# Side-chain replacements in a minibinder against a Nocardiaceae ANTAR domain-containing protein

An arginine stood at the heart of the site on this ANTAR domain-containing protein from Nocardiaceae, between a leucine-rich helical face and a more polar patch. An 86-residue minibinder was varied against it. All structures and changes in binding were computed, and none was confirmed by measurement.

Target sequence: MMNAAIQVQNARALDNAVQLTEQLEKALGSRAAIDQAIGILISRTGCSDAEGYDTLRSIGRTEQKRTAVVAQAMVAESRNAARPRHRHTWIG

Starting binder: MSRPIRRLLRVMQELIDQLKRRLRRAEADPSASEERIEKLRREISSLEEQRRAVIAQARNPGSGPPVTVSKEDDDGPPVVTQRVEA

This is the structural model for those sequences.
């Protein structure tokens, strides 16, 4: 009984580290999407970095979505519009 | 040091590096507020201190206070705060 309880506690500590790591990796991806979306907003509107971020947060509040979700959607939408197709076919 | 702790430390470093890149952009942006720059610096310093504490705890389990890992998120799910104890 006592030894089993100790082993469970050790396994839970390691499992907690794994779960924390996975949550931090998810946060890394969310922050990357936000950075990309801010870059899109700067390119489209000439806003500052801070203004781009505030815009994403404002959209999230209005749509009841997290900022990362708004950012991911904006990045995906931008990729569709900016798909690599030749703006001009190089006619020689 | 165990593989889960080693992976945790690596991911913490990646997050710190990401924040440092964001800080450099903010510092180069003449429109960035001082509050945003200071917030980024505090987040980086806090994560670096927390990462160092995780390393120290992993080297000497049971010595010193328990380590709590936390990170403020700009938006989205709350950062999970957990103790790393031997």
């Amino acid at each position: 009984m006592m030894n089993a309880a100790i082993q469970v506690q050790n396994a839970r500590a390691l499992d907690n580290a794994v779960q924390l790591t996975e949550q931090l990796e998810k946060a890394l991806g969310s922050r990357a999407a936000i950075d990309q979306a801010i870059g899109i907003l700067i390119s489209r509107t000439g806003c500052s970095d801070a203004e781009g971020y505030d815009t994403l947060r404002s959209i999230g509040r209005t749509e009841q979505k997290r900022t990362a979700v708004v950012a991911q959607a904006m990045v995906a939408e931008s990729r569709n519009a900016a798909r690599p197709r030749h703006r001009h076919t190089w006619i020689g | 040091m165990s593989r889960p702790i080693r992976r945790l430390l690596r991911v913490m470093q990646e997050l710190i590096d990401q924040l440092k890149r964001r800080l450099r952009r903010a510092e180069a942006d003449p429109s960035a507020s001082e509050e945003r720059i200071e917030k980024l610096r505090r987040e980086i310093s806090s994560l670096e201190e927390q990462r160092r504490a995780v390393i120290a705890q992993a080297r000497n389990p049971g010595s010193g206070p328990p380590v709590t890992v936390s990170k403020e998120d700009d938006d989205g799910p709350p950062v999970v705060t957990q103790r790393v104890e031997a």

Initially, the binder's first helix laid Leu8, Val11 and Leu15 along target Leu20, Thr21, Leu24 and Leu28. Binder Gln18, Arg22, Lys71 and Glu72 gathered around the target arginine, Arg31, while an acidic binder loop reached target Tyr53, Arg66 and Thr67. Replacements were made in the working design, the best binder so far, and were carried forward only if predicted binding improved.

## Val69→Ile + Asp74→Tyr

With Val69→Ile + Asp74→Tyr in place, the binder was predicted to bind about as well as before. Ile69, in the first strand, kept valine's contact with target Leu20 and added Leu24. Loop residue 74 exchanged packing and a backbone hydrogen bond with target Tyr53 for contact with Ala27, and the pose shifted.

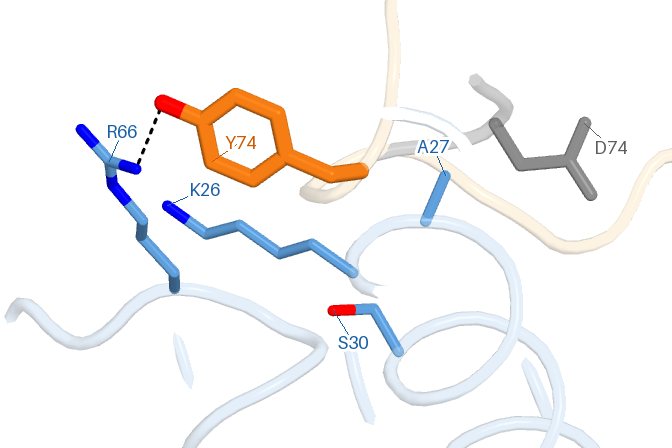
Asp74→Tyr near target Ala27 and Arg66, with the old binder overlaid on the new pose (old side chain gray, new orange, target residues blue). Each close-up shows one of several predicted models, with close polar atoms joined by dashes; the text goes by what most predictions agree on, which may be fewer bonds.

## Arg36→Lys + Glu43→Phe

Once Arg36→Lys + Glu43→Phe was introduced, the predicted interaction weakened. In the second helix, Arg36 had only grazed target Ala50 and Tyr53, and Glu43 had no consistent partner. The variant could not be placed reliably, and these sparse contacts did not explain the loss.

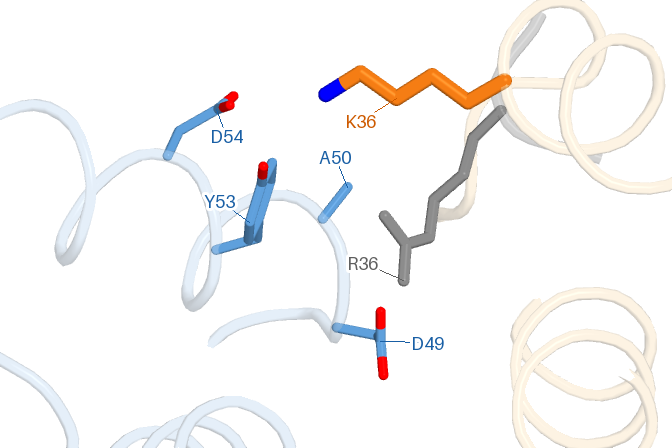
Arg36→Lys, overlaid on the earlier pose, near target Ala50 and Tyr53.

## Asp74→Tyr

Against the working design, Asp74→Tyr alone roughly tied on predicted binding. The loop residue again left target Tyr53 and now merely brushed Arg31. In the shifted pose, binder Glu43 formed a salt bridge with target Arg31 and binder Arg22 leaned against target Asp35, possibly compensating.

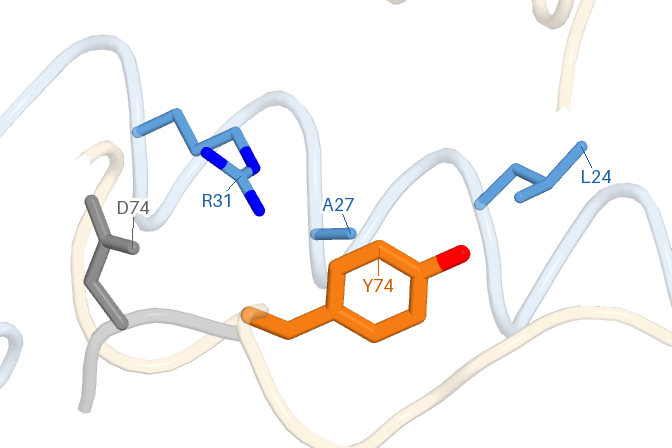
Asp74→Tyr near target Leu24, Ala27 and Arg31, with the old binder overlaid on the new pose.

## Val11→Glu

When Val11→Glu was modeled, the complex was destabilized. Val11, in the first helix, had nestled among target Thr21, Leu24 and Glu25, and no dependable pose emerged after its replacement. A carboxylate probably suited neither the nonpolar leucine nor the like-charged glutamate.

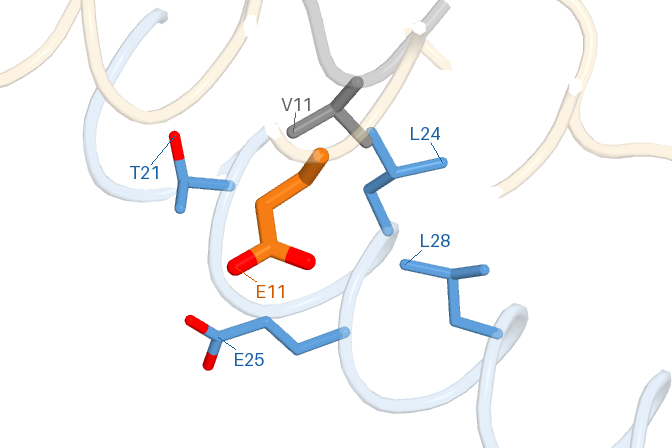
Val11→Glu beside target Thr21, Leu24, Glu25 and Leu28.

## Leu8→Phe + Lys71→Ala

With Leu8→Phe + Lys71→Ala in place, expected binding stayed about the same. The larger Phe8 retained target Leu20 and traded Thr21 for Leu24 as the pose moved. Ala71 removed a positive charge near target Arg31 but made no lasting contact, and binder Val69 lost target Leu20.

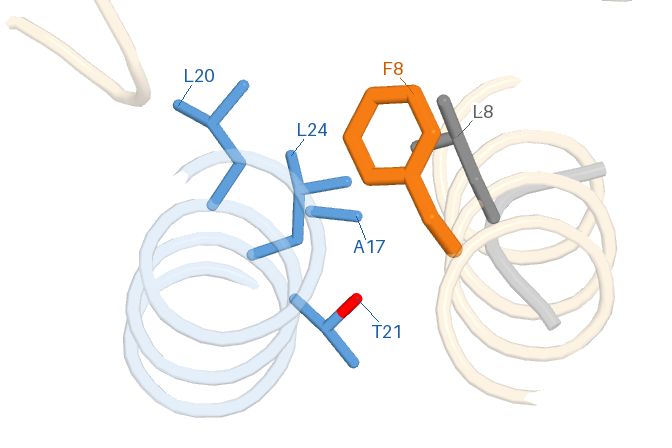
Leu8→Phe beside target Leu20, Thr21 and Leu24.

## Arg7→Ala + Asp74→Ala + Gln82→Val

Once Arg7→Ala + Asp74→Ala + Gln82→Val was introduced, the computed interaction weakened, and the binder's placement became uncertain. Arg7 had rested on target Thr21 and formed a salt bridge with Glu25, Asp74 had met target Tyr53, and Gln82 had lacked a regular partner. Losing the salt bridge was a plausible cause, but was not tested alone.

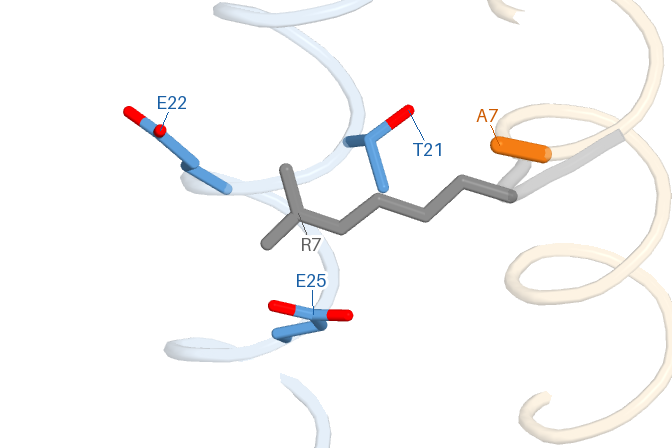
Arg7→Ala beside target Thr21, Glu22 and Glu25.

## Ser2→Pro + Leu8→Ala + Gln82→Ile

Against the working design, Ser2→Pro + Leu8→Ala + Gln82→Ile lost on predicted binding and gave no reliable pose. Ser2 had only skimmed target Leu14 and Gln82 had no stable contact, whereas Leu8 had covered target Leu20 and Thr21. Alanine may have been too small for that surface, although the other replacements could have contributed.

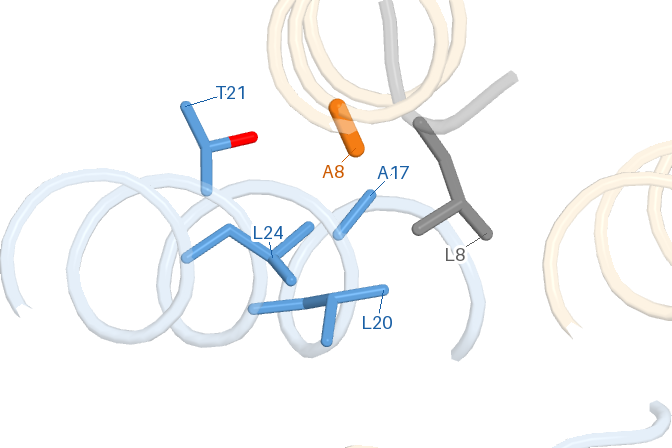
Leu8→Ala beside target Leu20, Thr21 and Leu24.

## Met12→Gln + Ser31→Gln + Lys71→Leu

When Met12→Gln + Ser31→Gln + Lys71→Leu was modeled, the complex was stabilized, and this became the working design. Helical Gln12 and loop Gln31 turned glancing contacts into packing against target Leu24 and Ser48, respectively. Leu71 lightly touched target Ala27 and Arg31 without lysine's repelling charge. In the new pose, binder Leu19 and Arg22 settled against target Arg31, and binder Arg36 against target Tyr53. Charge relief may have helped, but the earlier design containing Ala71 had only tied, and no single replacement could be credited.

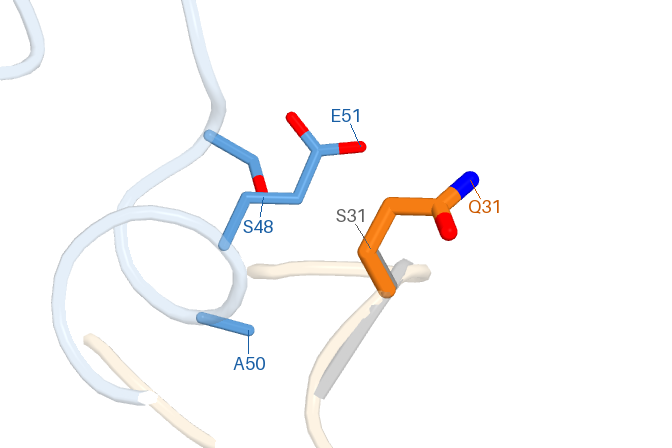
Ser31→Gln near target Ser48, Ala50 and Glu51, with the old binder overlaid on the new pose.

## Glu72→Gln

Once Glu72→Gln was introduced, the predicted interaction strengthened greatly, and the replacement was kept. This strand position held its backbone hydrogen bond to target Arg31, but the pose changed. Binder Leu15, Arg25 and Gln31 gained contacts with target Leu24, Asp49 and Glu51, respectively, the last a hydrogen bond, while binder Ile5, Leu8 and Gln12 lost some packing. Removing a charge from the binder's acidic Glu72–Asp75 stretch perhaps allowed better seating, since the residue's own contact did not explain the gain.

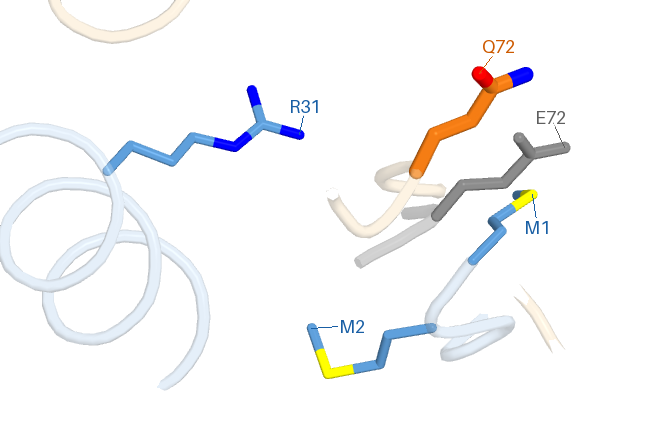
Glu72→Gln near target Met1, Met2 and Arg31.

## Val69→Met + Leu71→Ile + Asp73→Trp

Against the working design, Val69→Met + Leu71→Ile + Asp73→Trp lost heavily on predicted binding. Met69 still met target Leu20, while Ile71 kept target Leu24 but left Arg31. Loop residue 73 exchanged its salt bridge with target Arg66 for packing against Ala27. The pose shifted and hydrogen bonds to target Glu51 and Tyr53 disappeared, suggesting that the added bulk did not repay the lost polar contacts.

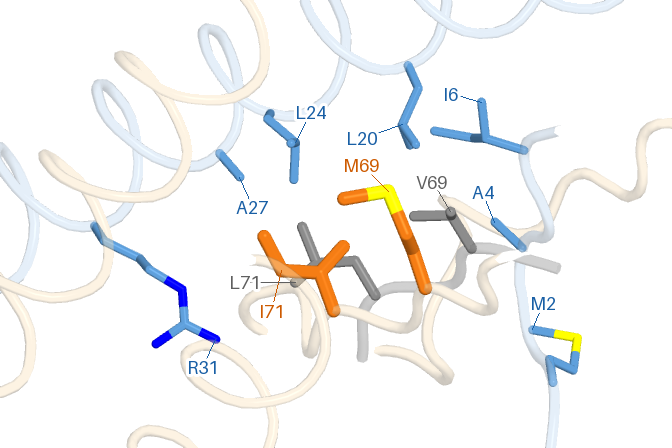
Val69→Met + Leu71→Ile near target Leu20, Leu24 and Arg31.

## Val69→Ile + Pro77→Trp

When Val69→Ile + Pro77→Trp was modeled, the complex was stabilized, and both replacements joined the working design. Ile69 stayed on target Leu20. Trp77 lay against target Arg66, where the loop proline had made no steady contact, although binder Asp75 lost its salt bridge to that arginine. Indole rings pack well against arginine, and Ile69 had earlier appeared in a tie, so tryptophan seemed the likelier contributor, though it was never tested alone.

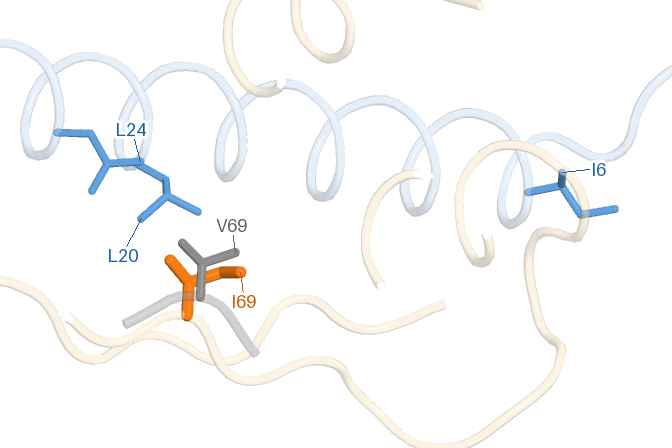
Val69→Ile near target Ile6, Leu20 and Leu24.

## Ile69→Leu + Leu71→Tyr + Val79→Trp

With Ile69→Leu + Leu71→Tyr + Val79→Trp in place, the binder was predicted to bind far worse. Leu69 added target Leu24, and Tyr71 added target Ala27 and a hydrogen bond to Arg31. In the second strand, where valine had grazed target Ala27, Trp79 spread over target Lys26, Ala27 and Ser30 and hydrogen-bonded to the Gln23 backbone. These richer contacts did not account for the loss; the bulkier residues may have strained the strands.

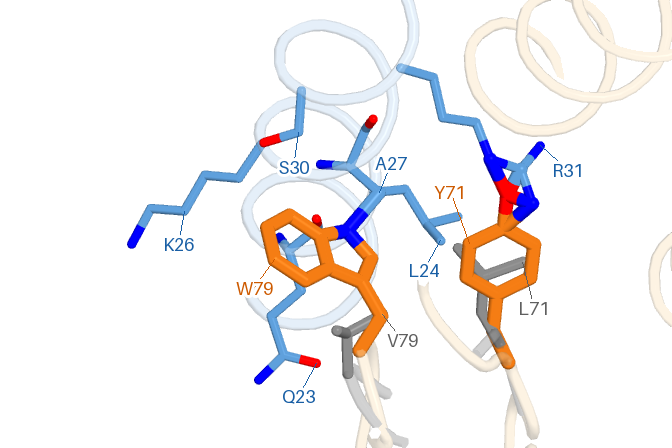
Val79→Trp + Leu71→Tyr near target Gln23, Ala27 and Arg31.

## Val67→His + Pro78→Val

Once Val67→His + Pro78→Val was introduced, the computed interaction weakened sharply. Neither strand position 67 nor loop position 78 consistently touched the target, before or after. Yet the pose moved, and binder Pro4, Leu15 and Gln18 lost packing with target Val18, Leu24 and Arg31, respectively. The effect was presumably indirect, perhaps through the binder's own shape.

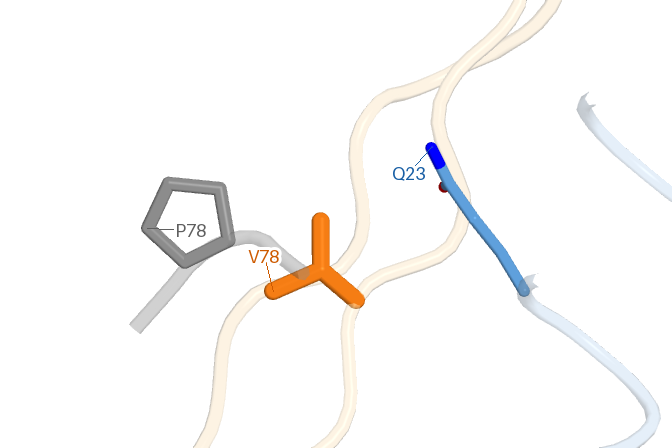
Pro78→Val near target Gln23, with the old binder overlaid on the new pose.

## Asp73→Leu

Against the working design, Asp73→Leu lost by a wide margin on predicted binding. The salt bridge with target Arg66 gave way to packing against Met2. As the pose shifted, binder Arg22 lost its hydrogen bond to the target Arg31 backbone and its packing against Asp35. Consistent with the earlier Trp73 design, this suggested that the carboxylate anchored the loop.

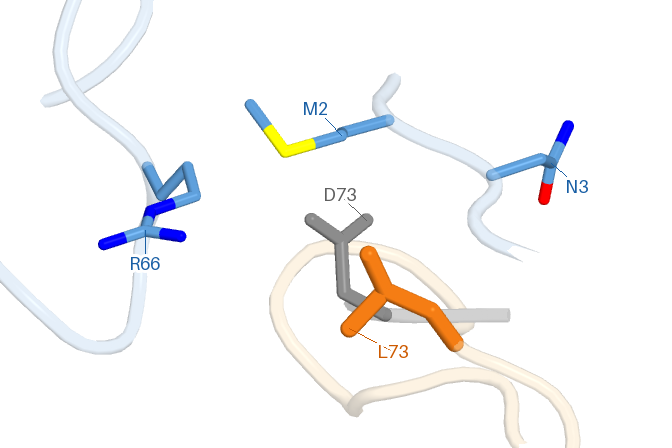
Asp73→Leu near target Met2, Asn3 and Arg66.

## Pro4→Val + Glu14→Met + Arg36→Tyr

When Pro4→Val + Glu14→Met + Arg36→Tyr was modeled, the stability of the complex was essentially unaffected. In the first helix, Val4 kept target Leu14 and Val18 and added Ala17, while Met14 remained on target Leu28. Tyr36 preserved packing with target Tyr53 but lost the hydrogen bond. Each newcomer apparently did much the same job as its predecessor.

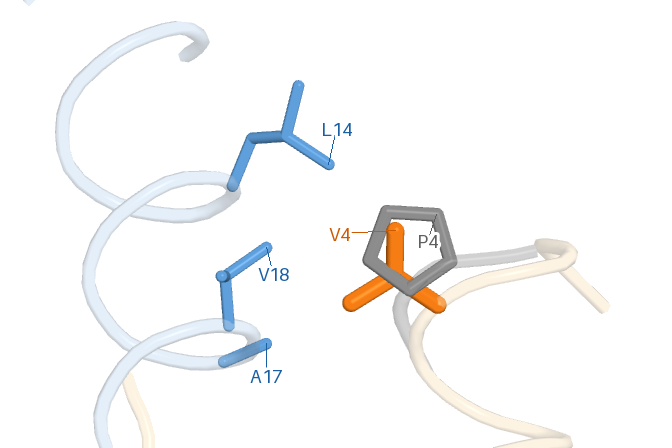
Pro4→Val beside target Leu14, Ala17 and Val18.

## Arg10→Met + Gln18→Met + Asp75→Tyr

With Arg10→Met + Gln18→Met + Asp75→Tyr in place, the binder was expected to bind much worse. Position 10 remained without a steady partner. Met18 packed against target Leu28, Arg31 and Ala32 but could not reproduce glutamine's hydrogen bond to the Leu28 backbone. Residue 75 gave up hydrogen bonds with target Thr67 for packing against Tyr53 and Arg57, and the pose shifted. Either lost polar anchor could have mattered.

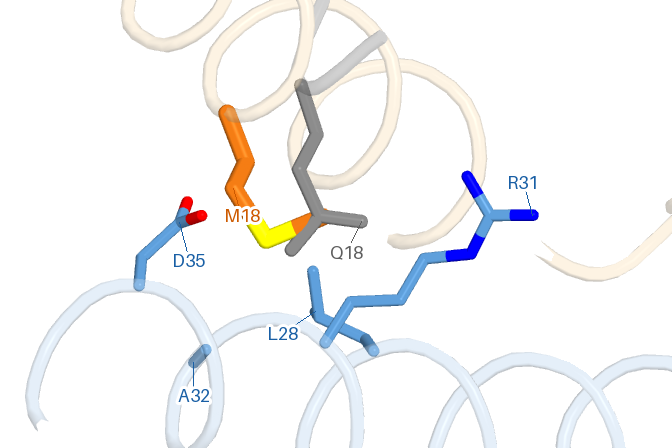
Gln18→Met beside target Leu28, Arg31, Ala32 and Asp35.

## Met12→Gln + Ser31→Gln + Val69→Ile + Lys71→Leu + Glu72→Gln + Pro77→Trp

The best design overall carried these six replacements. It was predicted to bind far better than the starting binder, with a confidently modeled interface.

Final binder: MSRPIRRLLRVQQELIDQLKRRLRRAEADPQASEERIEKLRREISSLEEQRRAVIAQARNPGSGPPVTISLQDDDGWPVVTQRVEA

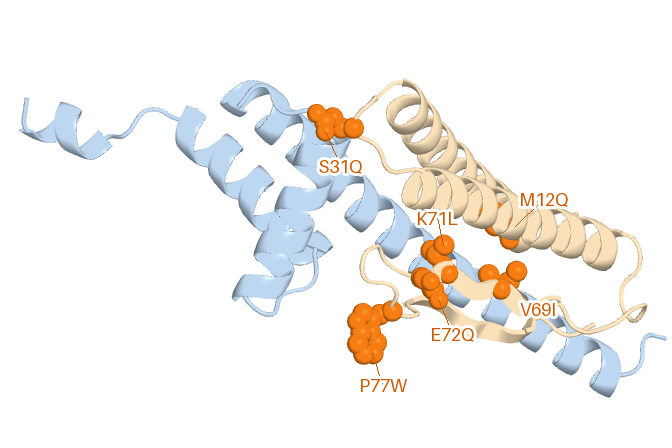
The final complex, with the target pale blue, the binder pale orange and the replaced side chains as orange spheres.

The predictions favored nonpolar side chains at binder positions 8, 11, 15 and 69 against target Leu20, Leu24 and Leu28, flanked by binder Arg7 pairing with target Glu25. Around target Arg31, they favored hydrogen-bonding Gln18 and Arg22 with uncharged Leu71 and Gln72, the last supported by a single replacement. At the polar patch, they favored binder Asp73 and Trp77 against target Arg66, Asp75 against target Thr67, and Arg25 against target Asp35 and Asp49. Binder positions 4, 14 and, in the starting design, 74 appeared more tolerant.

The predictions disfavored an acid at position 11 and a hydrophobic residue at 73. Less certainly, because the replacements came in groups, they disfavored alanine at 7 or 8, large aromatics at 71 and 79, disturbing Val67 and Pro78, and trading the hydrogen bonds at 18 and 75 for extra packing.